User: The target is a bacterial four helix bundle protein.

Target sequence: MDQVPNKKFDLGERTFEFSKRLIKFLKSLSKDPLLQTLILQAIRSGTSVGANYREADGSESKKDFIHKIMVCKKEAKETLYWLGLIQEQVEANNPELGWLIDECKQLVRIFGKISVS

Starting nanobody, numbered sequentially along its chain: QWQLVESGGGLVQAGGSLRLSCTASGRPVSKYAMGWYRQTAGNEREWVAYITRDGSTNYADSVKGRFTISRDNAKNTVYLQMNSLKPEDTAVYYCAAGLKFVDNLADPDFVASWGQGTPVTVSS

All structures and binding outcomes here are computed predictions, not measurements.

What does Leu99Ala do in the binder's CDR3 loop?

Reply: Leu99 rests against the target's Tyr53 and Ile114. With alanine, the modelled interface deteriorates, and no reliable binding pose emerges. In this setting, the small side chain probably gives up useful hydrophobic contact.

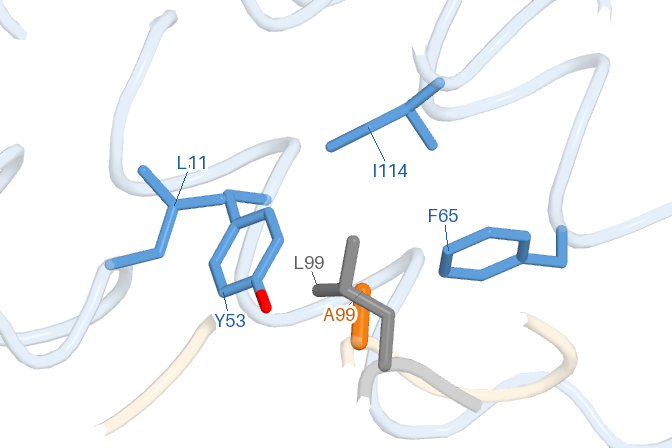
Leu99Ala, with the old side chain gray, the new one orange, and target residues Leu11, Tyr53, Phe65 and Ile114 blue. The close-ups each come from a single predicted structure, whose polar contacts are dashed; some don't hold up in repeat predictions, and the text doesn't count them.

User: What about Phe101Arg/Asp109Glu/Phe110Lys, all in CDR3?

Reply: Phe101 touches target Glu60, Ser61, Lys62 and Phe65. Asp109 forms salt bridges with target Arg109 and Lys113, while Phe110 meets target Lys113, Ile114 and Ser117. The modelled interface deteriorates sharply, leaving the binder's placement uncertain. Swapping two rings for positive charges near target lysines may be costly, but this round cannot separate the three replacements.

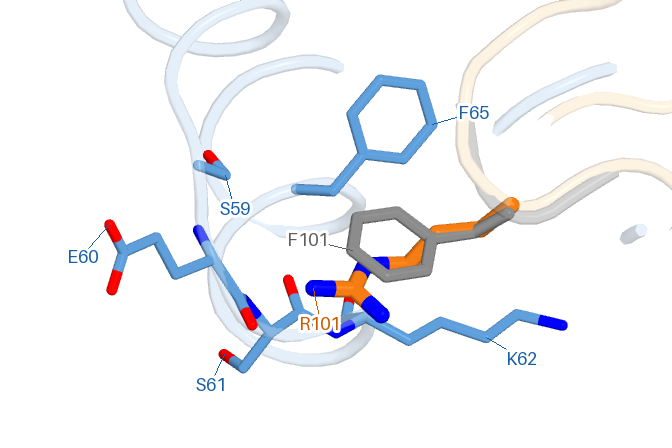
Phe101Arg, overlaid on the earlier pose, beside target Glu60, Ser61, Lys62 and Phe65.

User: And Ala106Ser?

Reply: Ala106, in CDR3, has no persistent contact with the target. The modelled interface is essentially unchanged, so the starting design remains the current lead. Serine finds no partner either, which probably explains why its hydroxyl matters little.

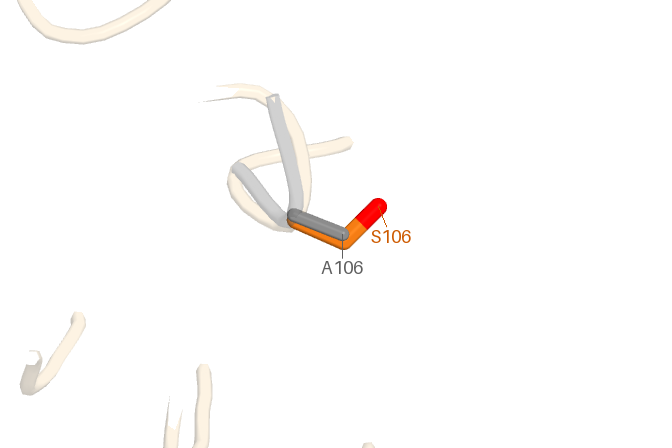
Ala106Ser, with no target residue near enough to draw.

User: How does Leu99Asp/Asn104Ser/Ala106Arg fare?

Reply: Of these CDR3 residues, only Leu99 steadily engages the target, at Tyr53 and Ile114. This combination makes the modelled interface deteriorate, with no dependable pose. A carboxylate would plausibly suit that hydrophobic patch poorly, though the other replacements may contribute.

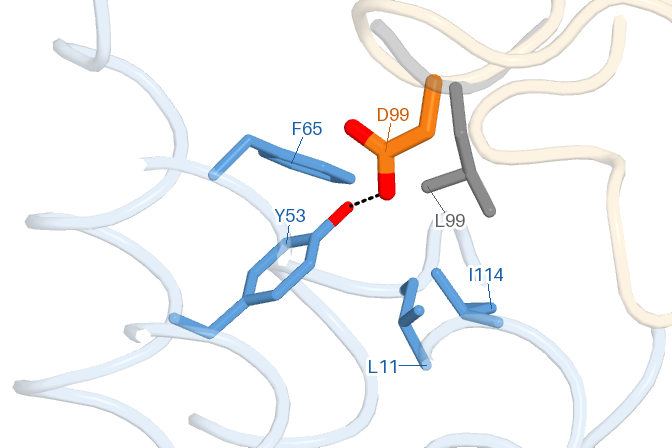
Leu99Asp near target Leu11, Tyr53, Phe65 and Ile114.

User: What happens with Asp109Ile?

Reply: The binder's Asp109 pairs with the charges of target Arg109 and Lys113 and also touches target Ile110. The modelled interface deteriorates. Isoleucine's contacts cannot be assigned reliably, but it cannot form salt bridges, and their loss is the likely cost.

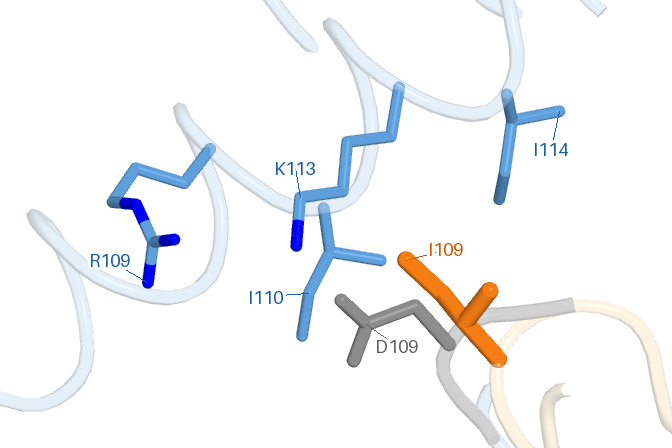
Asp109Ile beside target Arg109, Ile110, Lys113 and Ile114.

User: What does Phe101Asn do?

Reply: The binder's ring lies against target Glu60, Ser61, Lys62 and Phe65. Under this replacement the modelled interface deteriorates severely, and the binder has no convincing placement. A small polar amide probably cannot stand in for a broad aromatic face.

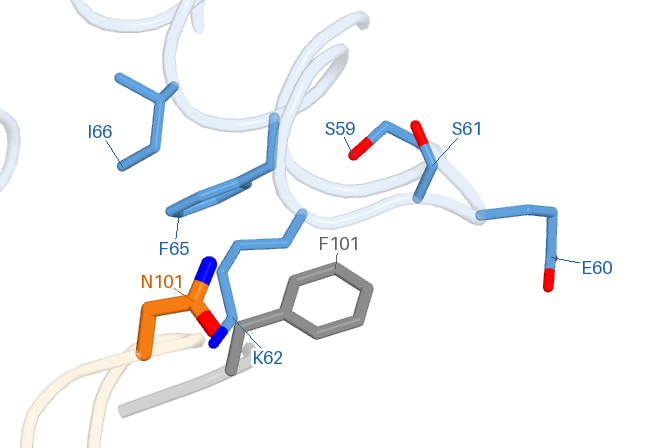
Phe101Asn among target residues including Ser61, Lys62 and Phe65.

User: How about Pro28Thr/Asp103Asn/Ala106Arg?

Reply: Pro28 is in CDR1 and the others are in CDR3, all without lasting target contacts. The modelled interface deteriorates. The new residues make no steady contacts either, so contacts do not explain the result; altered loop shape or charge might.

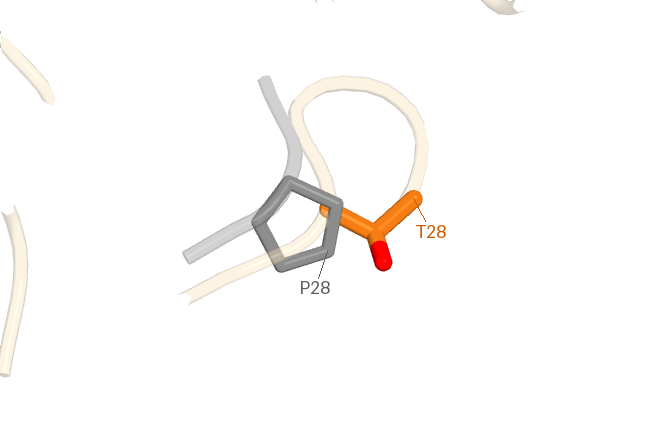
Pro28Thr, with no target residue within drawing range.

User: What comes of Phe110Leu?

Reply: The binder's Phe110 sits against Lys113, Ile114 and Ser117, around the end of a target helix. The modelled interface improves, and this variant becomes the current lead. Leucine touches the same three residues, suggesting that a smaller, branched hydrophobic group fits this surface more comfortably than a ring.

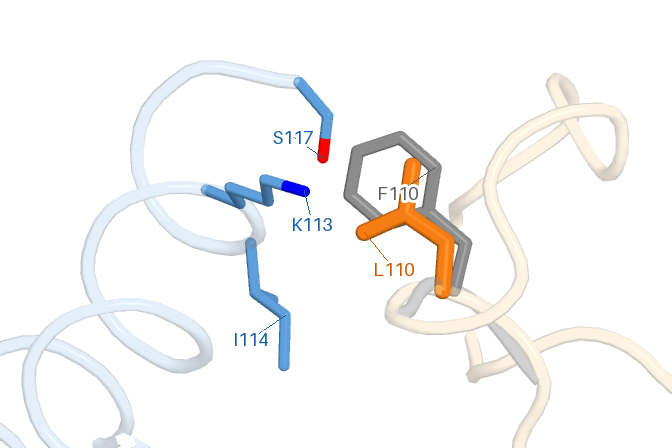
Phe110Leu against target Lys113, Ile114 and Ser117.

User: On that lead, what does Arg27Asn/Phe101Glu/Leu110Asp do?

Reply: Arg27, in CDR1, forms a salt bridge with target Asp57. Phe101 covers the patch around target Phe65, and Leu110 the one around target Ile114. Here the modelled interface deteriorates greatly, and no trustworthy pose remains. Losing an ion pair and turning two hydrophobic residues acidic could each do harm.

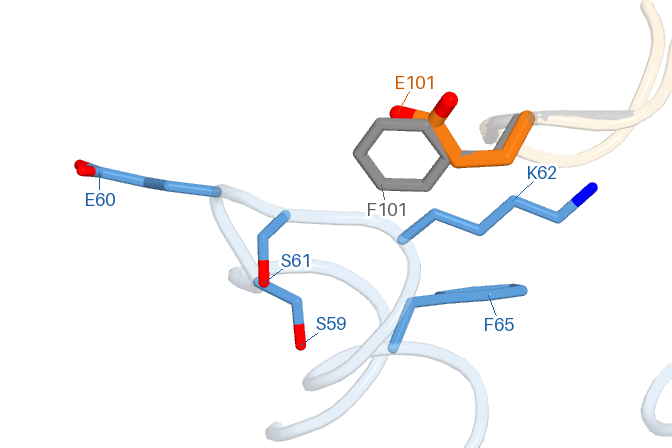
Phe101Glu, superimposed on the earlier pose, near target Glu60, Ser61, Lys62 and Phe65.

User: And Lys100Tyr?

Reply: Lys100, in CDR3, hydrogen bonds to the backbone of target Asp57 and Ser59 and leans on target Asp57 and Phe65. With tyrosine, the modelled interface deteriorates markedly. Its contacts are uncertain, but a rigid, neutral ring probably cannot reach backbone oxygens as lysine's flexible, charged arm does.

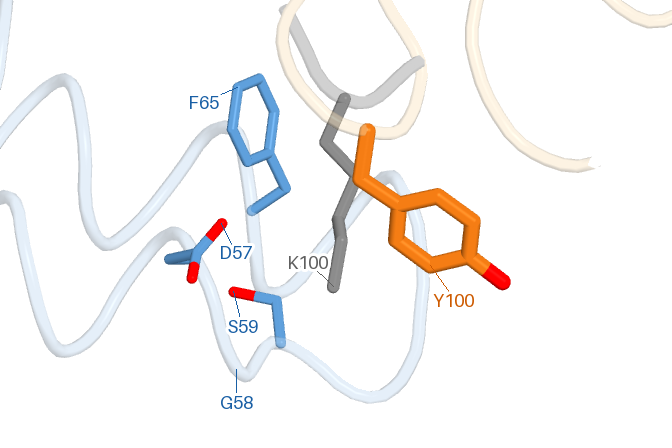
Lys100Tyr beside target Asp57, Gly58, Ser59 and Phe65.

User: What about Lys100Arg?

Reply: This replaces the same lysine, with its bonds to the target backbone and its contact with target Phe65. The modelled interface holds about level, and the current lead keeps lysine. Arginine reproduces the hydrogen bonds to target Asp57 and Ser59 as well as the packing, so either long, positive donor seems to serve.

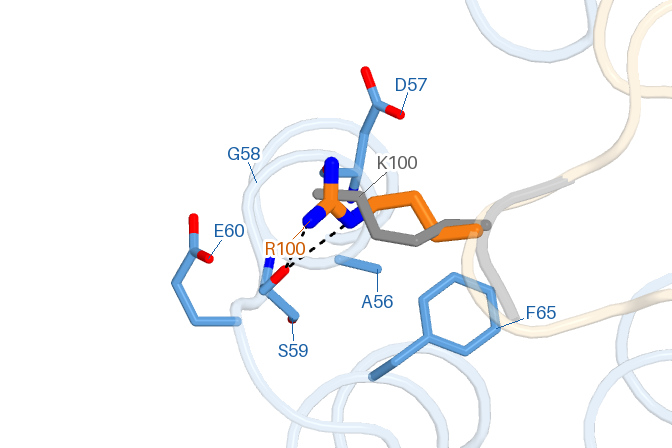
Lys100Arg with nearby target residues including Asp57, Ser59 and Phe65.

User: How does Leu110Ser turn out?

Reply: The binder's Leu110 contacts target Lys113, Ile114 and Ser117. A large deterioration of the modelled interface follows, without a reliable pose. Although leucine outperforms the larger phenylalanine, serine is probably too small and polar to cover target Ile114.

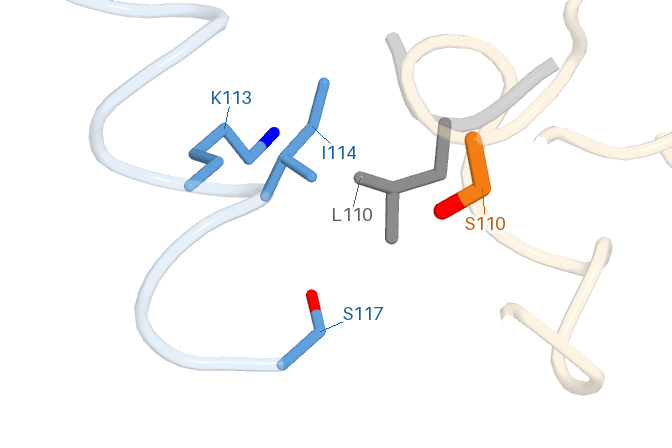
Leu110Ser near target Lys113, Ile114 and Ser117.

User: What does Val102Ile do?

Reply: Val102, in CDR3, only grazes target Ser117. The modelled interface improves, so Ile102 joins Leu110 in the current lead. Isoleucine settles against both Phe65 and Ser117 of the target, its extra carbon apparently helping it span the space between them.

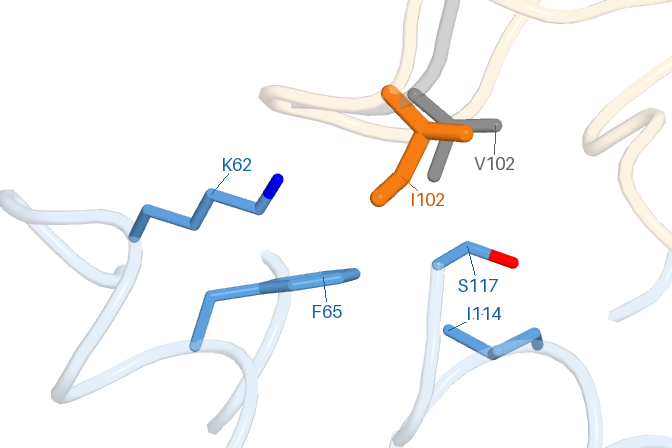
Val102Ile among target Lys62, Phe65, Ile114 and Ser117.

User: And Phe101Ser?

Reply: In the current lead, Phe101 lies along target Ser59 through Lys62 and against Phe65. The modelled interface deteriorates steeply, and the binder cannot be placed with confidence. As with asparagine, the likely cause is losing the ring's wide packing surface.

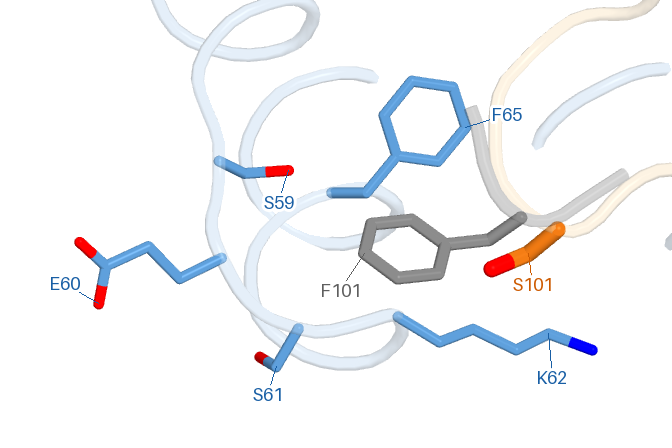
Phe101Ser beside target Ser59, Glu60, Ser61, Lys62 and Phe65.

User: What is the effect of Leu105Ala?

Reply: Leu105 is a CDR3 residue with no regular target partner. The modelled interface stays much the same, and the replacement is not carried forward. Alanine also lacks steady contacts, suggesting that bulk here contributes little.

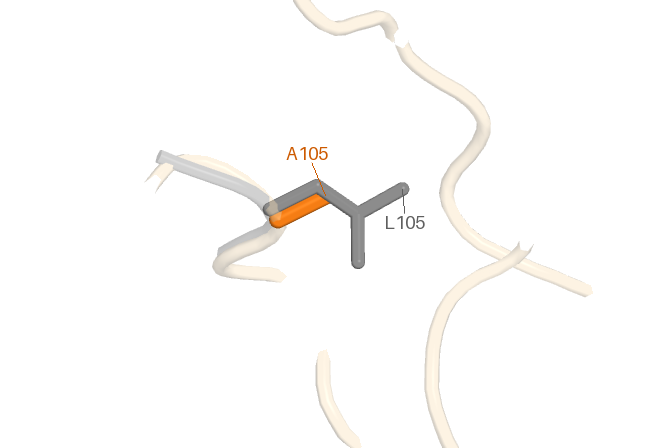
Leu105Ala, with no target residue close enough to show.

User: How does Arg27Thr/Leu99Ile/Phe101Val fare?

Reply: Arg27 pairs with target Asp57, Leu99 now touches target Tyr53, Phe65 and Ile114, and Phe101 covers target Ser59 through Lys62 and Phe65. The modelled interface deteriorates heavily, yielding no credible pose. Removing the ring is a plausible cause given earlier rounds, but the lost salt bridge and different branching at binder position 99 may add to it.

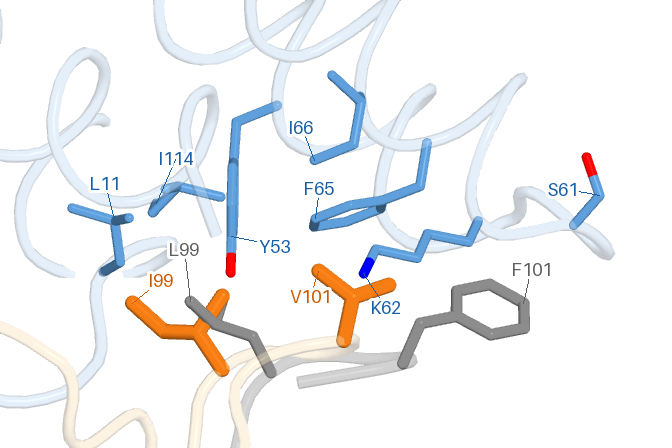
Phe101Val and Leu99Ile near target residues including Tyr53, Lys62, Phe65 and Ile114.

User: What about Ile102Val/Ala106Arg/Leu110Phe?

Reply: Ile102 touches target Phe65 and Ser117, Leu110 meets target Lys113, Ile114 and Ser117, and Ala106 has no steady partner. The modelled interface deteriorates by a wide margin. Valine merely brushes target Ser117, phenylalanine keeps leucine's partners, and arginine gains none. A backbone hydrogen bond between binder Ala112 and target Leu11 also disappears. Undoing two favorable replacements probably explains much of this, though arginine's share is unknown.

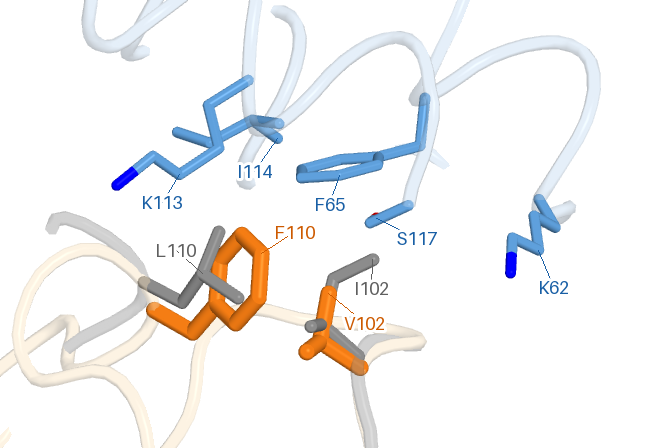
Leu110Phe and Ile102Val with target Lys62, Phe65, Lys113, Ile114 and Ser117.

User: And Leu99Ala/Ile102Val/Pro108Leu?

Reply: Leu99 contacts target Tyr53, Phe65 and Ile114, and Ile102 contacts target Phe65 and Ser117. Pro108, also in CDR3, makes no consistent contact. The modelled interface improves, and all three replacements enter the current lead.

Ala99 touches only target Ile114, Val102 rests on target Ser117, and Leu108 has no steady partner. Binder Lys100 gains packing against target Asp57. Meanwhile, binder Phe101 loses target Glu60, binder Leu110 loses target Ser117, and binder Ser113 loses a hydrogen bond to target Asp10. These contacts do not explain the gain. Replacing proline may let the loop settle differently and accommodate smaller side chains, but no variant tests that change alone.

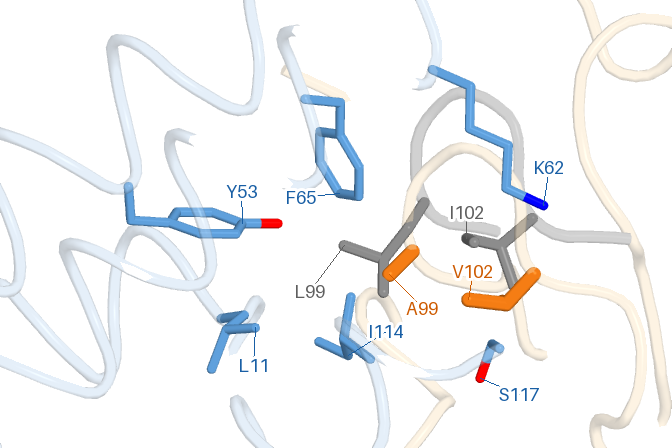
Leu99Ala and Ile102Val near target residues including Tyr53, Phe65, Ile114 and Ser117.

User: Which design is best overall?

Reply: It carries Leu99Ala/Pro108Leu/Phe110Leu relative to the start, with position 102 back at valine. Its modelled interface improves greatly on the starting one, although the prediction is only moderately confident.

Final sequence: QWQLVESGGGLVQAGGSLRLSCTASGRPVSKYAMGWYRQTAGNEREWVAYITRDGSTNYADSVKGRFTISRDNAKNTVYLQMNSLKPEDTAVYYCAAGAKFVDNLADLDLVASWGQGTPVTVSS

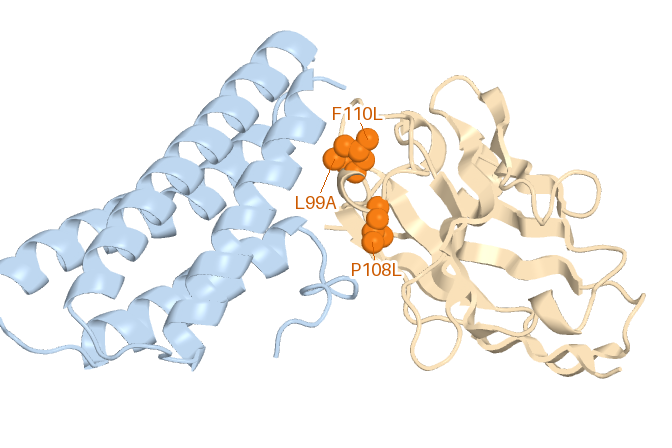
The whole final complex, with the target pale blue, the binder pale orange, and side chains that differ from the start as orange spheres.

User: What does this target want from a binder?

Reply: The predictions favor an interface carried mainly by CDR3. On the binder, that means phenylalanine at 101 against target Ser61, Lys62 and Phe65, lysine or arginine at 100 to reach the target backbone, and leucine at 110 against target Lys113 and Ile114. Aspartate at 109 complements target Arg109 and Lys113. The best design also keeps salt bridges from binder Arg27 to target Asp57 and binder Asp107 to target Lys113, plus the backbone bond from binder Ala112 to target Leu11, though none is tested separately.

Binder positions 99 and 102 appear to suit nonpolar side chains whose best size depends on the surrounding loop. Leucine and isoleucine are preferred in single comparisons, yet alanine and valine do well together alongside Leu108.

The predictions argue against small polar residues at 101 or 110, tyrosine at 100, and trading the charge at 109 for a hydrophobic group. Modest single replacements at 105 and 106, which lack steady target contacts, offer little.